# Designing an antibody Fv against a sigma-70 region 2 protein

The target is an RNA polymerase sigma-70 region 2 domain-containing protein from an unclassified Elusimicrobiota bacterium, possibly a single domain of it. The binding site is a largely helical surface rich in lysine and arginine, bordered by loops.

Target sequence: MLKSYHARYKKISLAKERKLIARAQNGSRKSRDELVLRHLSFIAFRLNIKVFSPYLQQYGEDMFSAAIPILYQKVTSYNLNYKDRTGKHRPVRFSSYIWKRIDGFIIDYLRKEFRTIPLASATTGEIKIVHPRHHP

Starting heavy and light variable domains: VH: QVKLVQSGAEVKKPGASVKVSCKASGYTFTDYDIAWVRQAPGQGLEWIGEIDPKDGETNYAQKFQGRATMTADTSTSTVYMELSSLRSEDTAVYYCARDDDDGIAMDVWGQGTTVTVSS VL: DIQMTQSPSSLSASVGDRVTITCQASQDIYDFLNWYQQKPGKAPKLLIYYTDKLESGVPSRFSGSGSGTDYTFTISSLQPEDIATYYCQQFMSDRETFGGGTKVEIK

Co-folded model of the target and the binder:
Amino acid sequence: MLKSYHARYKKISLAKERKLIARAQNGSRKSRDELVLRHLSFIAFRLNIKVFSPYLQQYGEDMFSAAIPILYQKVTSYNLNYKDRTGKHRPVRFSSYIWKRIDGFIIDYLRKEFRTIPLASATTGEIKIVHPRHHP
Amino acid sequence: QVKLVQSGAEVKKPGASVKVSCKASGYTFTDYDIAWVRQAPGQGLEWIGEIDPKDGETNYAQKFQGRATMTADTSTSTVYMELSSLRSEDTAVYYCARDDDDGIAMDVWGQGTTVTVSS
Amino acid sequence: DIQMTQSPSSLSASVGDRVTITCQASQDIYDFLNWYQQKPGKAPKLLIYYTDKLESGVPSRFSGSGSGTDYTFTISSLQPEDIATYYCQQFMSDRETFGGGTKVEIK
């Protein structure tokens, strides 16, 4: 399901990625949509890393769909003129630019779903629910 | 060995249409976009548009939107550019050119096709 | 559409001279600029892509630089075979545009 979508789009060069971003920011809906489609696999990748497998099976499709608007927002906010602290252009991959925002979304989504059960492993990016057991 | 070969010169009357062909060889035709660029006598280069041969998607300069039509035939590795409602100002050499694999620059050019529009 | 203003429209220089051609874009084009050479009666030839990257087989006397709206093409030591018209071209927009061209001649 989520992993099969990754195979639809081969990796593109940084130069081509930046071209899509620039054209999207200049009003190209085609370039914007292509850039977003090419990064759907990145959402799936982060979900597989951050979400415990049973919760991924239960909530994965909803989280995936809810994260897509983040890609559209980040396309708009990407700084094509980014310079490092020496003043030199240091372009970064779009995935490197967005990963913290995607991970933050995933964590917040799961906290909202499980706010009544504190999760001790949230710092590792995997969230578990512990069920008490009782013997008759 | 990568090569683009265009069809021969055309003479047309105003109001007619012209269709120029561009046959690609020496590479995987569907992996690279083809652009069309024209040059009127004594003038500079003018970008007309481009086509993705994989799915037939096109993108035209505003000036040519509605008059230019680009198509691709993957069975013959050939791109076509048709320009309708010809005027004398359309007299030019028409080039096809292949974009590189990143779509950044036109790295291979056809020999050009002269289209003359005269009454 | 993004207008590309290329300067000068023509120039004359001696063999061995340093030649500089500029292009100014009507808006930031984020280094998305190429340089082409066209000799009379011939199709254009790519020389420099992505502002400063030399196409394979192009002599090292050709170079490019710039950022934002202002870009420069340089021939460090003009040779007789460099007589041509040179064009900048932006590819930032879906609707690509060329500069007006610079005709380079030998004195």
């Amino acid at each position: 399901m989520l992993k099969s979508y990754h195979a639809r789009y081969k990796k593109i060069s940084l130069a081509k990625e930046r071209k899509l971003i620039a054209r999207a920011q200049n009003g190209s809906r085609k370039s914007r949509d292509e850039l977003v489609l090419r990064h759907l696999s990145f959402i799936a990748f982060r979900l597989n890393i951050k979400v415990f497998s049973p919760y991924l099976q239960q909530y994965g499709e909803d989280m995936f769909s809810a994260a897509i608007p983040i890609l559209y927002q980040k396309v708009t906010s990407y700084n094509l003129n980014y310079k490092d602290r020496t003043g030199k252009h240091r372009p970064v991959r779009f995935s490197s630019y967005i990963w913290k925002r995607i991970d933050g979304f995933i964590i917040d989504y799961l906290r909202k779903e499980f706010r009544t059960i504190p999760l001790a492993s949230a710092t590792t990016g995997e969230i578990k629910i512990v069920h008490p057991r009782h013997h008759p | 060995q990568v090569k683009l070969v265009q069809s021969g010169a055309e003479v047309k009357k105003p109001g007619a249409s012209v269709k120029v062909s561009c046959k690609a060889s020496g590479y995987t035709f569907t992996d690279y976009d083809i652009a069309w660029v024209r040059q009127a006598p004594g003038q500079g280069l003018e970008w007309i548009g481009e086509i993705d041969p994989k799915d037939g998607e096109t993108n035209y300069a505003q000036k040519f939107q509605g008059r230019a039509t680009m198509t691709a035939d993957t069975s013959t590795s050939t791109v076509y550019m048709e320009l309708s409602s010809l005027r004398s100002e359309d007299t030019a050499v028409y080039y096809c050119a292949r974009d590189d694999d990143d779509g950044i620059a036109m790295d291979v050019w056809g020999q050009g096709t002269t289209v003359t529009v005269s009454s | 559409d993004i207008q590309m203003t290329q300067s000068p429209s023509s120039l004359s220089a001696s063999v061995g001279d340093r030649v500089t051609i500029t292009c100014q874009a009507s808006q930031d084009i984020y280094d998305f600029l190429n340089w082409y050479q066209q000799k009379p009666g011939k199709a254009p030839k790519l020389l420099i892509y992505y502002t400063d990257k030399l196409e394979s087989g192009v002599p090292s006397r050709f170079s490019g630089s710039g950022s934002g709206t202002d870009y420069t093409f340089t021939i460090s030591s003009l040779q007789p075979e460099d007589i041509a018209t040179y064009y900048c071209q932006q590819f930032m927009s879906d609707r690509e545009t060329f500069g007006g061209g610079t005709k380079v001649e030998i004195k």

Numbering is sequential along each chain, and residues not labelled heavy or light belong to the target. All structures and binding outcomes here are computed, and none is measured experimentally. Each round mutates the template, meaning the best design so far.

## Round 1

Our calculations indicate that asparagine in place of heavy Asp101, serine in place of heavy Asp102, tyrosine in place of heavy Ile104 and aspartate in place of light Glu96 together strongly disfavor complex formation. No reliable binding mode emerges.

In the template, heavy Asp102 hydrogen-bonds to Ser13 and lies against Lys16, while light Glu96 forms a salt bridge with Arg23. Removing two negative charges and shortening another side chain plausibly suits this basic surface poorly.

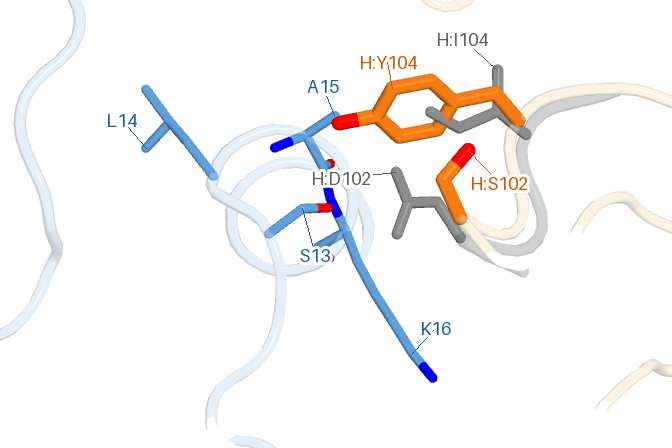
Serine at heavy 102 and tyrosine at heavy 104 are overlaid on the template pose near Ser13, Ala15 and Lys16, with old side chains gray, new ones orange and target residues blue. Each close-up shows one of several predicted models, with close polar atoms joined by dashes; the text counts only contacts that most of the models share.

## Round 2

With aspartate in place of heavy Gly103, aspartate in place of light Met92 and threonine in place of light Ser93, predicted affinity falls sharply. The variant cannot be placed with confidence.

All three original residues make backbone hydrogen bonds, the heavy one to Lys19 and the light pair to Arg23. Light Met92 also rests on Ala22 and Asn26, where a charge may be awkward, though no mutation is isolated.

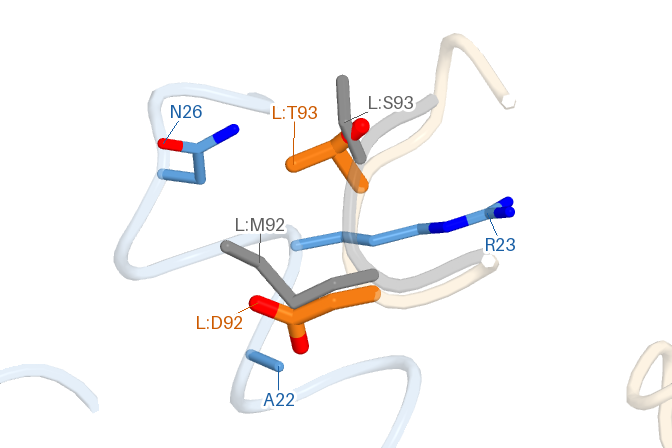
Aspartate at light 92 and threonine at light 93 are overlaid on the template pose beside Ala22, Arg23 and Asn26.

## Round 3

There is reason to expect that tryptophan in place of heavy Ile104, tyrosine in place of light Asp28 and serine in place of light Glu96 make binding much weaker. The modelled complex is unreliable.

Heavy Ile104 only grazes Ala15, and light Asp28 hydrogen-bonds to Asn81. Added bulk could matter, but a likelier cause is that serine cannot replace the salt bridge from light Glu96 to Arg23.

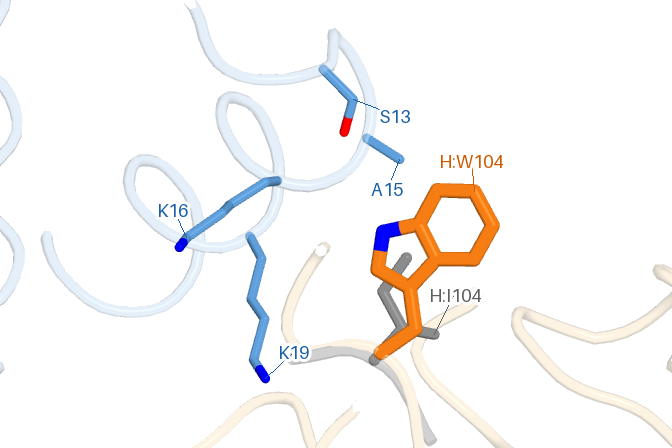
Tryptophan at heavy 104 is shown with Ser13, Ala15, Lys16 and Lys19.

## Round 4

The mutation is tyrosine in place of light Phe91; relative to the template, predicted binding deteriorates greatly, leaving no trustworthy pose.

Light Phe91, in CDR-L3, lays its ring against Lys19 and hydrogen-bonds to Arg23 through its backbone. Tyrosine could in principle do both, so the contacts do not explain the result.

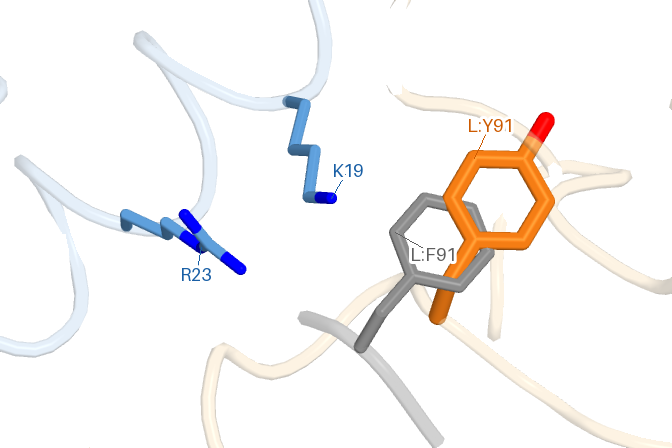
Tyrosine at light 91 is shown with Lys19 and Arg23.

## Round 5

Our calculations indicate that tyrosine in place of light Glu96 strongly disfavors complex formation. No convincing complex forms.

A neutral ring cannot reproduce the glutamate's salt bridge with Arg23. Since aspartate and serine here also belong to much poorer variants, both charge and reach probably matter.

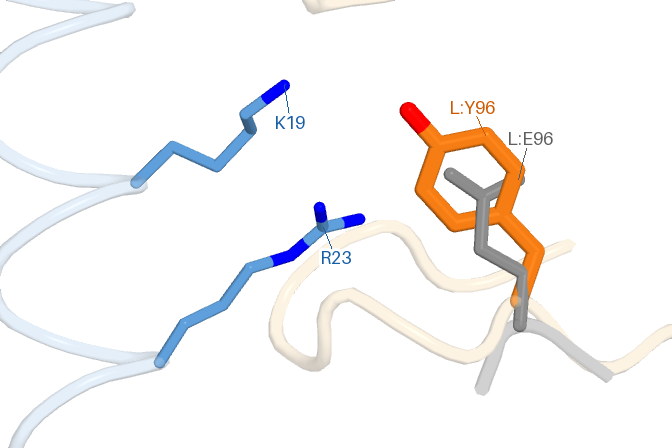
Tyrosine at light 96 is overlaid on the template pose near Lys19 and Arg23.

## Round 6

With serine in place of heavy Asp102, phenylalanine in place of heavy Ile104 and tryptophan in place of light Asp94, predicted affinity drops steeply. The binder's position becomes uncertain.

Light Asp94 normally pairs with the charge of Arg23 and hydrogen-bonds to Ser28. The variant gives up this carboxylate and the one facing Ser13, and either loss could be responsible.

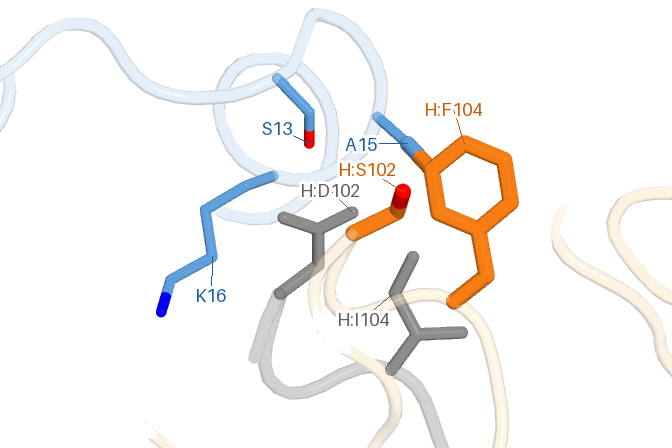
Serine at heavy 102 and phenylalanine at heavy 104 are shown with Ser13, Ala15 and Lys16.

## Round 7

Phenylalanine in place of light Tyr30, proline in place of light Phe32 and lysine in place of light Ser93 are expected to make binding much weaker. No dependable pose results.

In the template, light Tyr30 lies against Leu80 and Asn81, and light Phe32 covers Arg18, Lys19 and Ala22. Proline may distort CDR-L1, or the new lysine may repel Arg23.

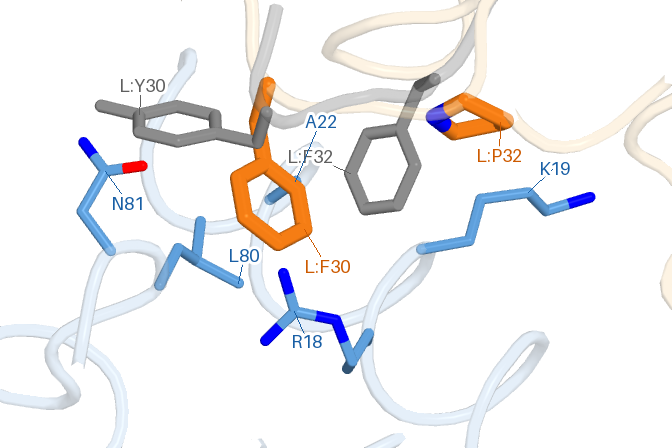
Phenylalanine at light 30 and proline at light 32 are overlaid on the template pose near Arg18, Lys19, Ala22, Leu80 and Asn81.

## Round 8

The mutation is alanine in place of light Met92; relative to the template, predicted binding improves. This variant becomes the template.

Methionine leans on Ala22 and Asn26 and makes a backbone hydrogen bond to Arg23, whereas alanine only brushes them. Neighboring light Ser93 gains a hydrogen bond to Asn26, suggesting that a smaller side chain lets CDR-L3 settle more comfortably.

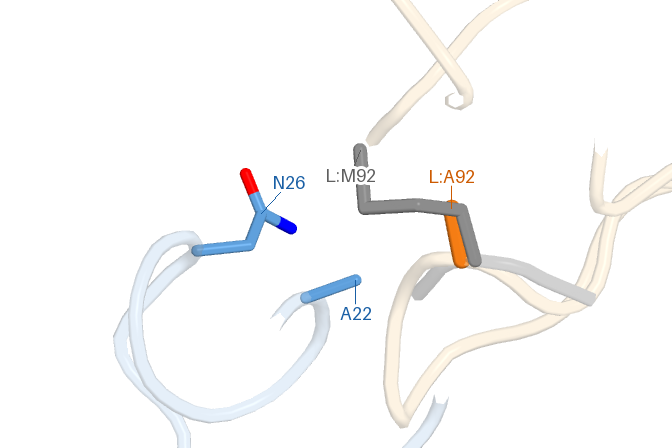
Alanine at light 92 is shown with Ala22 and Asn26.

## Round 9

Our calculations indicate that phenylalanine in place of light Tyr30, with serine in place of both light Asp31 and light Phe32, favors complex formation. All three mutations carry forward.

The ring at light 30 still meets Leu80 and Asn81, but neither serine holds a lasting target contact. Hydrogen bonds from light Tyr50 to Arg18 and light Ser93 to Asn26 disappear. In exchange, heavy Ile104 settles on Ala15 and the light Ala92 backbone bonds to Asn26. A slimmer CDR-L1 may let the other loops seat better, though no single mutation can take the credit.

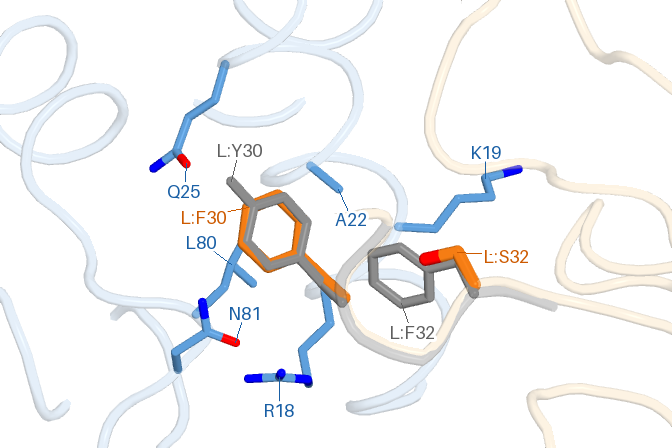
Phenylalanine at light 30 and serine at light 32 are shown with Arg18, Lys19, Ala22, Leu80 and Asn81.

## Round 10

With asparagine in place of light Ala92, tyrosine in place of light Ser93 and histidine in place of light Asp94, predicted affinity falls a long way. The model finds no credible arrangement.

This stretch of CDR-L3 holds Arg23 through backbone hydrogen bonds and a salt bridge. Larger side chains may crowd it, and histidine removes the negative charge.

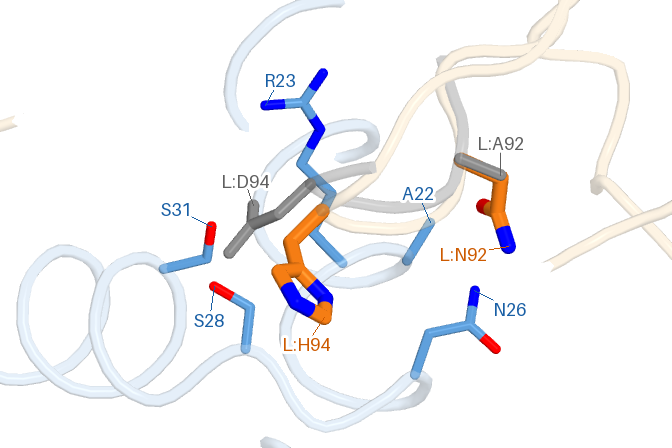
Histidine at light 94 and asparagine at light 92 are overlaid on the template pose near Ala22, Arg23, Asn26 and Ser28.

## Round 11

There is reason to expect that glycine in place of light Asp28 makes binding neither stronger nor weaker. The template is retained.

The aspartate's hydrogen bond to Asn81 goes, and glycine merely skims Asn26. That bond appears to contribute little.

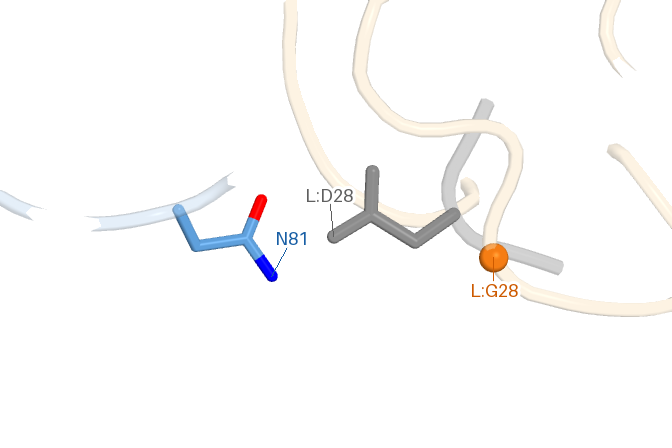
Glycine at light 28 is shown with Asn81.

## Round 12

The mutation is phenylalanine in place of light Asp94; relative to the template, predicted binding deteriorates severely, with no well-defined pose.

Phenylalanine can supply neither the salt bridge to Arg23 nor the hydrogen bond to Ser28. This isolated change suggests that losing the aspartate could also account for rounds 6 and 10.

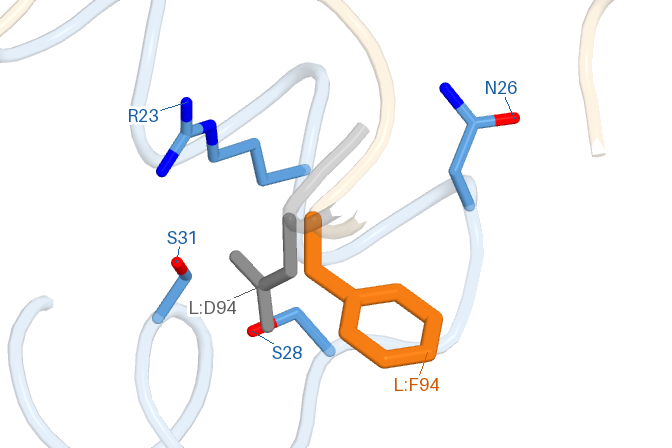
Phenylalanine at light 94 is overlaid on the template pose near Arg23, Asn26, Ser28 and Ser31.

## Round 13

Our calculations indicate that tyrosine in place of heavy Glu57, proline in place of heavy Gly103, leucine in place of heavy Ile104 and tyrosine in place of light Ala92 strongly disfavor complex formation. No pose is convincing.

Heavy Glu57 can no longer pair with Lys30, proline may disturb the backbone bond to Lys19, and a large ring enters light 92, where shrinking helped. Their individual effects are unknown.

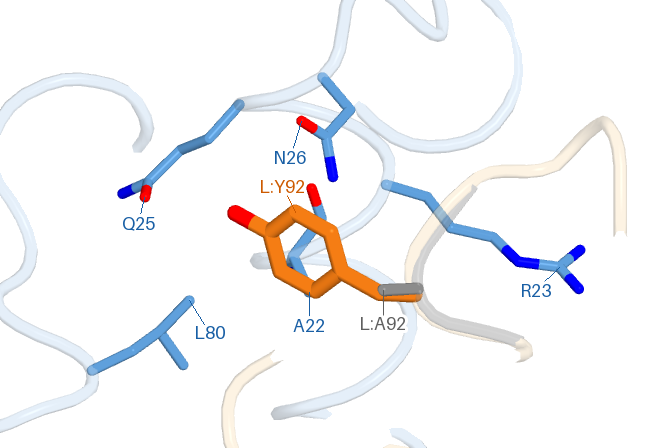
Tyrosine at light 92 is overlaid on the template pose near Ala22, Arg23, Gln25 and Asn26.

## Round 14

With serine in place of heavy Asp101, aspartate in place of heavy Gly103, and asparagine in place of both light Asp28 and light Asp94, predicted affinity falls markedly.

Heavy Asp103 keeps the backbone bond to Lys19 and adds a salt bridge to Lys16, while heavy Ser101 has no persistent contact. Light Asn94 hydrogen-bonds to Arg23 and Ser28 but lacks the charge. Heavy Asp102 loses a backbone bond to Lys19, and the light chain loosens around Asn81. The new salt bridge seemingly cannot offset these losses.

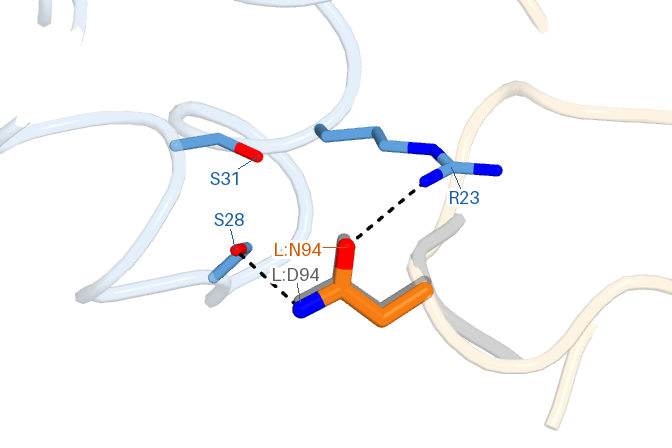
Asparagine at light 94 is shown with Arg23, Ser28 and Ser31.

## Round 15

Leucine in place of heavy Ile104, tyrosine in place of both light Phe30 and light Phe91, and threonine in place of light Ser93 are expected to make binding stronger. The template takes all four.

Heavy Leu104 extends its packing from Ala15 to Lys16 and Lys19, and light Thr93 adds packing on Asn26, both plausible nonpolar gains. The tyrosines preserve their predecessors' contacts. Heavy Asp55 gains a salt bridge to Lys30, and light Tyr50 regains Arg18. Meanwhile, heavy Asp102 releases Lys16 and Lys19, and light Gln27 loses a bond to Asn26. Given round 4, tyrosine at light 91 evidently depends on its context.

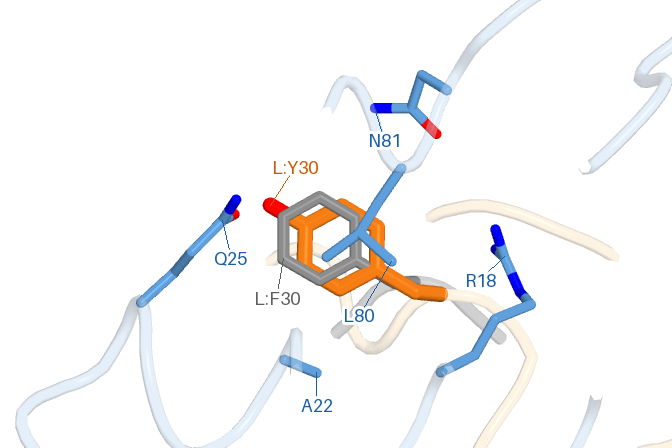
Tyrosine at light 30 is shown with Arg18, Ala22, Gln25, Leu80 and Asn81.

## Round 16

The mutation is asparagine in place of heavy Asp102; relative to the template, predicted binding deteriorates greatly.

The hydrogen bond to Ser13 fades to a glancing contact with Ser13 and Lys16, and heavy Asp55 loses its salt bridge to Lys30. Because asparagine is so similar in size, the carboxylate itself probably matters.

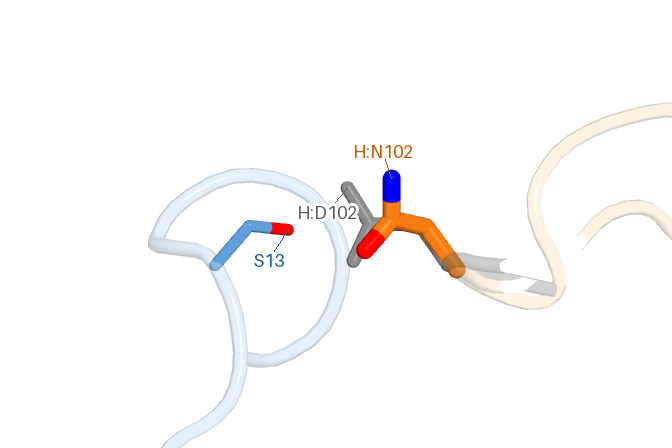
Asparagine at heavy 102 is shown with Ser13.

## Round 17

Our calculations indicate that serine in place of light Asp28 is roughly neutral toward complex formation. The template is unchanged.

Serine makes only faint contact with Asn81. As with glycine, the aspartate's hydrogen bond seems dispensable.

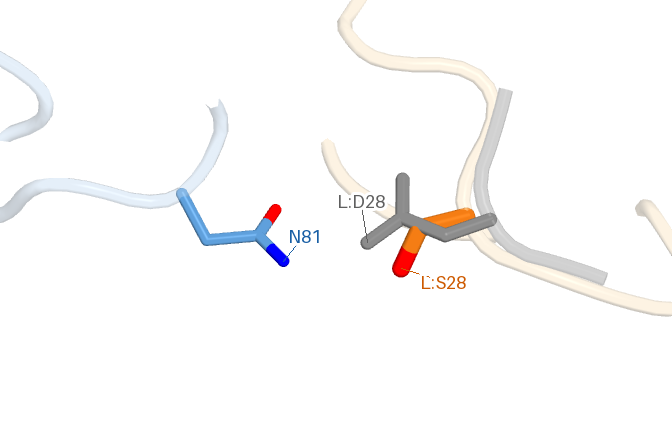
Serine at light 28 is shown with Asn81.

## The resulting design

The best design comes from round 15 and is predicted to bind far better than the starting Fv, with a confidently modelled interface. It differs from the start by heavy Leu104 and light Ser31, Ser32, Tyr91, Ala92 and Thr93.

Final sequences: VH: QVKLVQSGAEVKKPGASVKVSCKASGYTFTDYDIAWVRQAPGQGLEWIGEIDPKDGETNYAQKFQGRATMTADTSTSTVYMELSSLRSEDTAVYYCARDDDDGLAMDVWGQGTTVTVSS VL: DIQMTQSPSSLSASVGDRVTITCQASQDIYSSLNWYQQKPGKAPKLLIYYTDKLESGVPSRFSGSGSGTDYTFTISSLQPEDIATYYCQQYATDRETFGGGTKVEIK

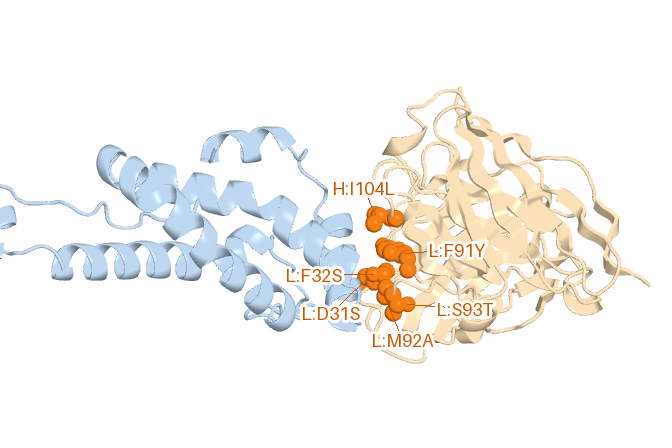
The whole final complex shows the target in pale blue, the binder in pale orange and side chains that differ from the start as orange spheres.

## What this target wants

The predictions favor carboxylates around Arg23, supplied by light Asp94, light Glu96 and heavy Glu50, together with backbone hydrogen bonds from light 91 to 93. They also favor aspartate at heavy 102, facing Ser13. Heavy Asp52, Asp55 and Glu57 pair with Lys30, although none is tested alone.

For packing, the models favor alanine at light 92 and, as parts of combined changes, leucine at heavy 104, threonine at light 93 and serines at light 31 and 32. Aromatic rings at light 30 and 91 cover Leu80 and Lys19 respectively. Light 28 tolerates glycine or serine.

The clearest thing to avoid is replacing the acid at light 94, light 96 or heavy 102. Prolines in the contact loops and aromatics at heavy 104 or light 92 are also suspect, though they appear only alongside other mutations.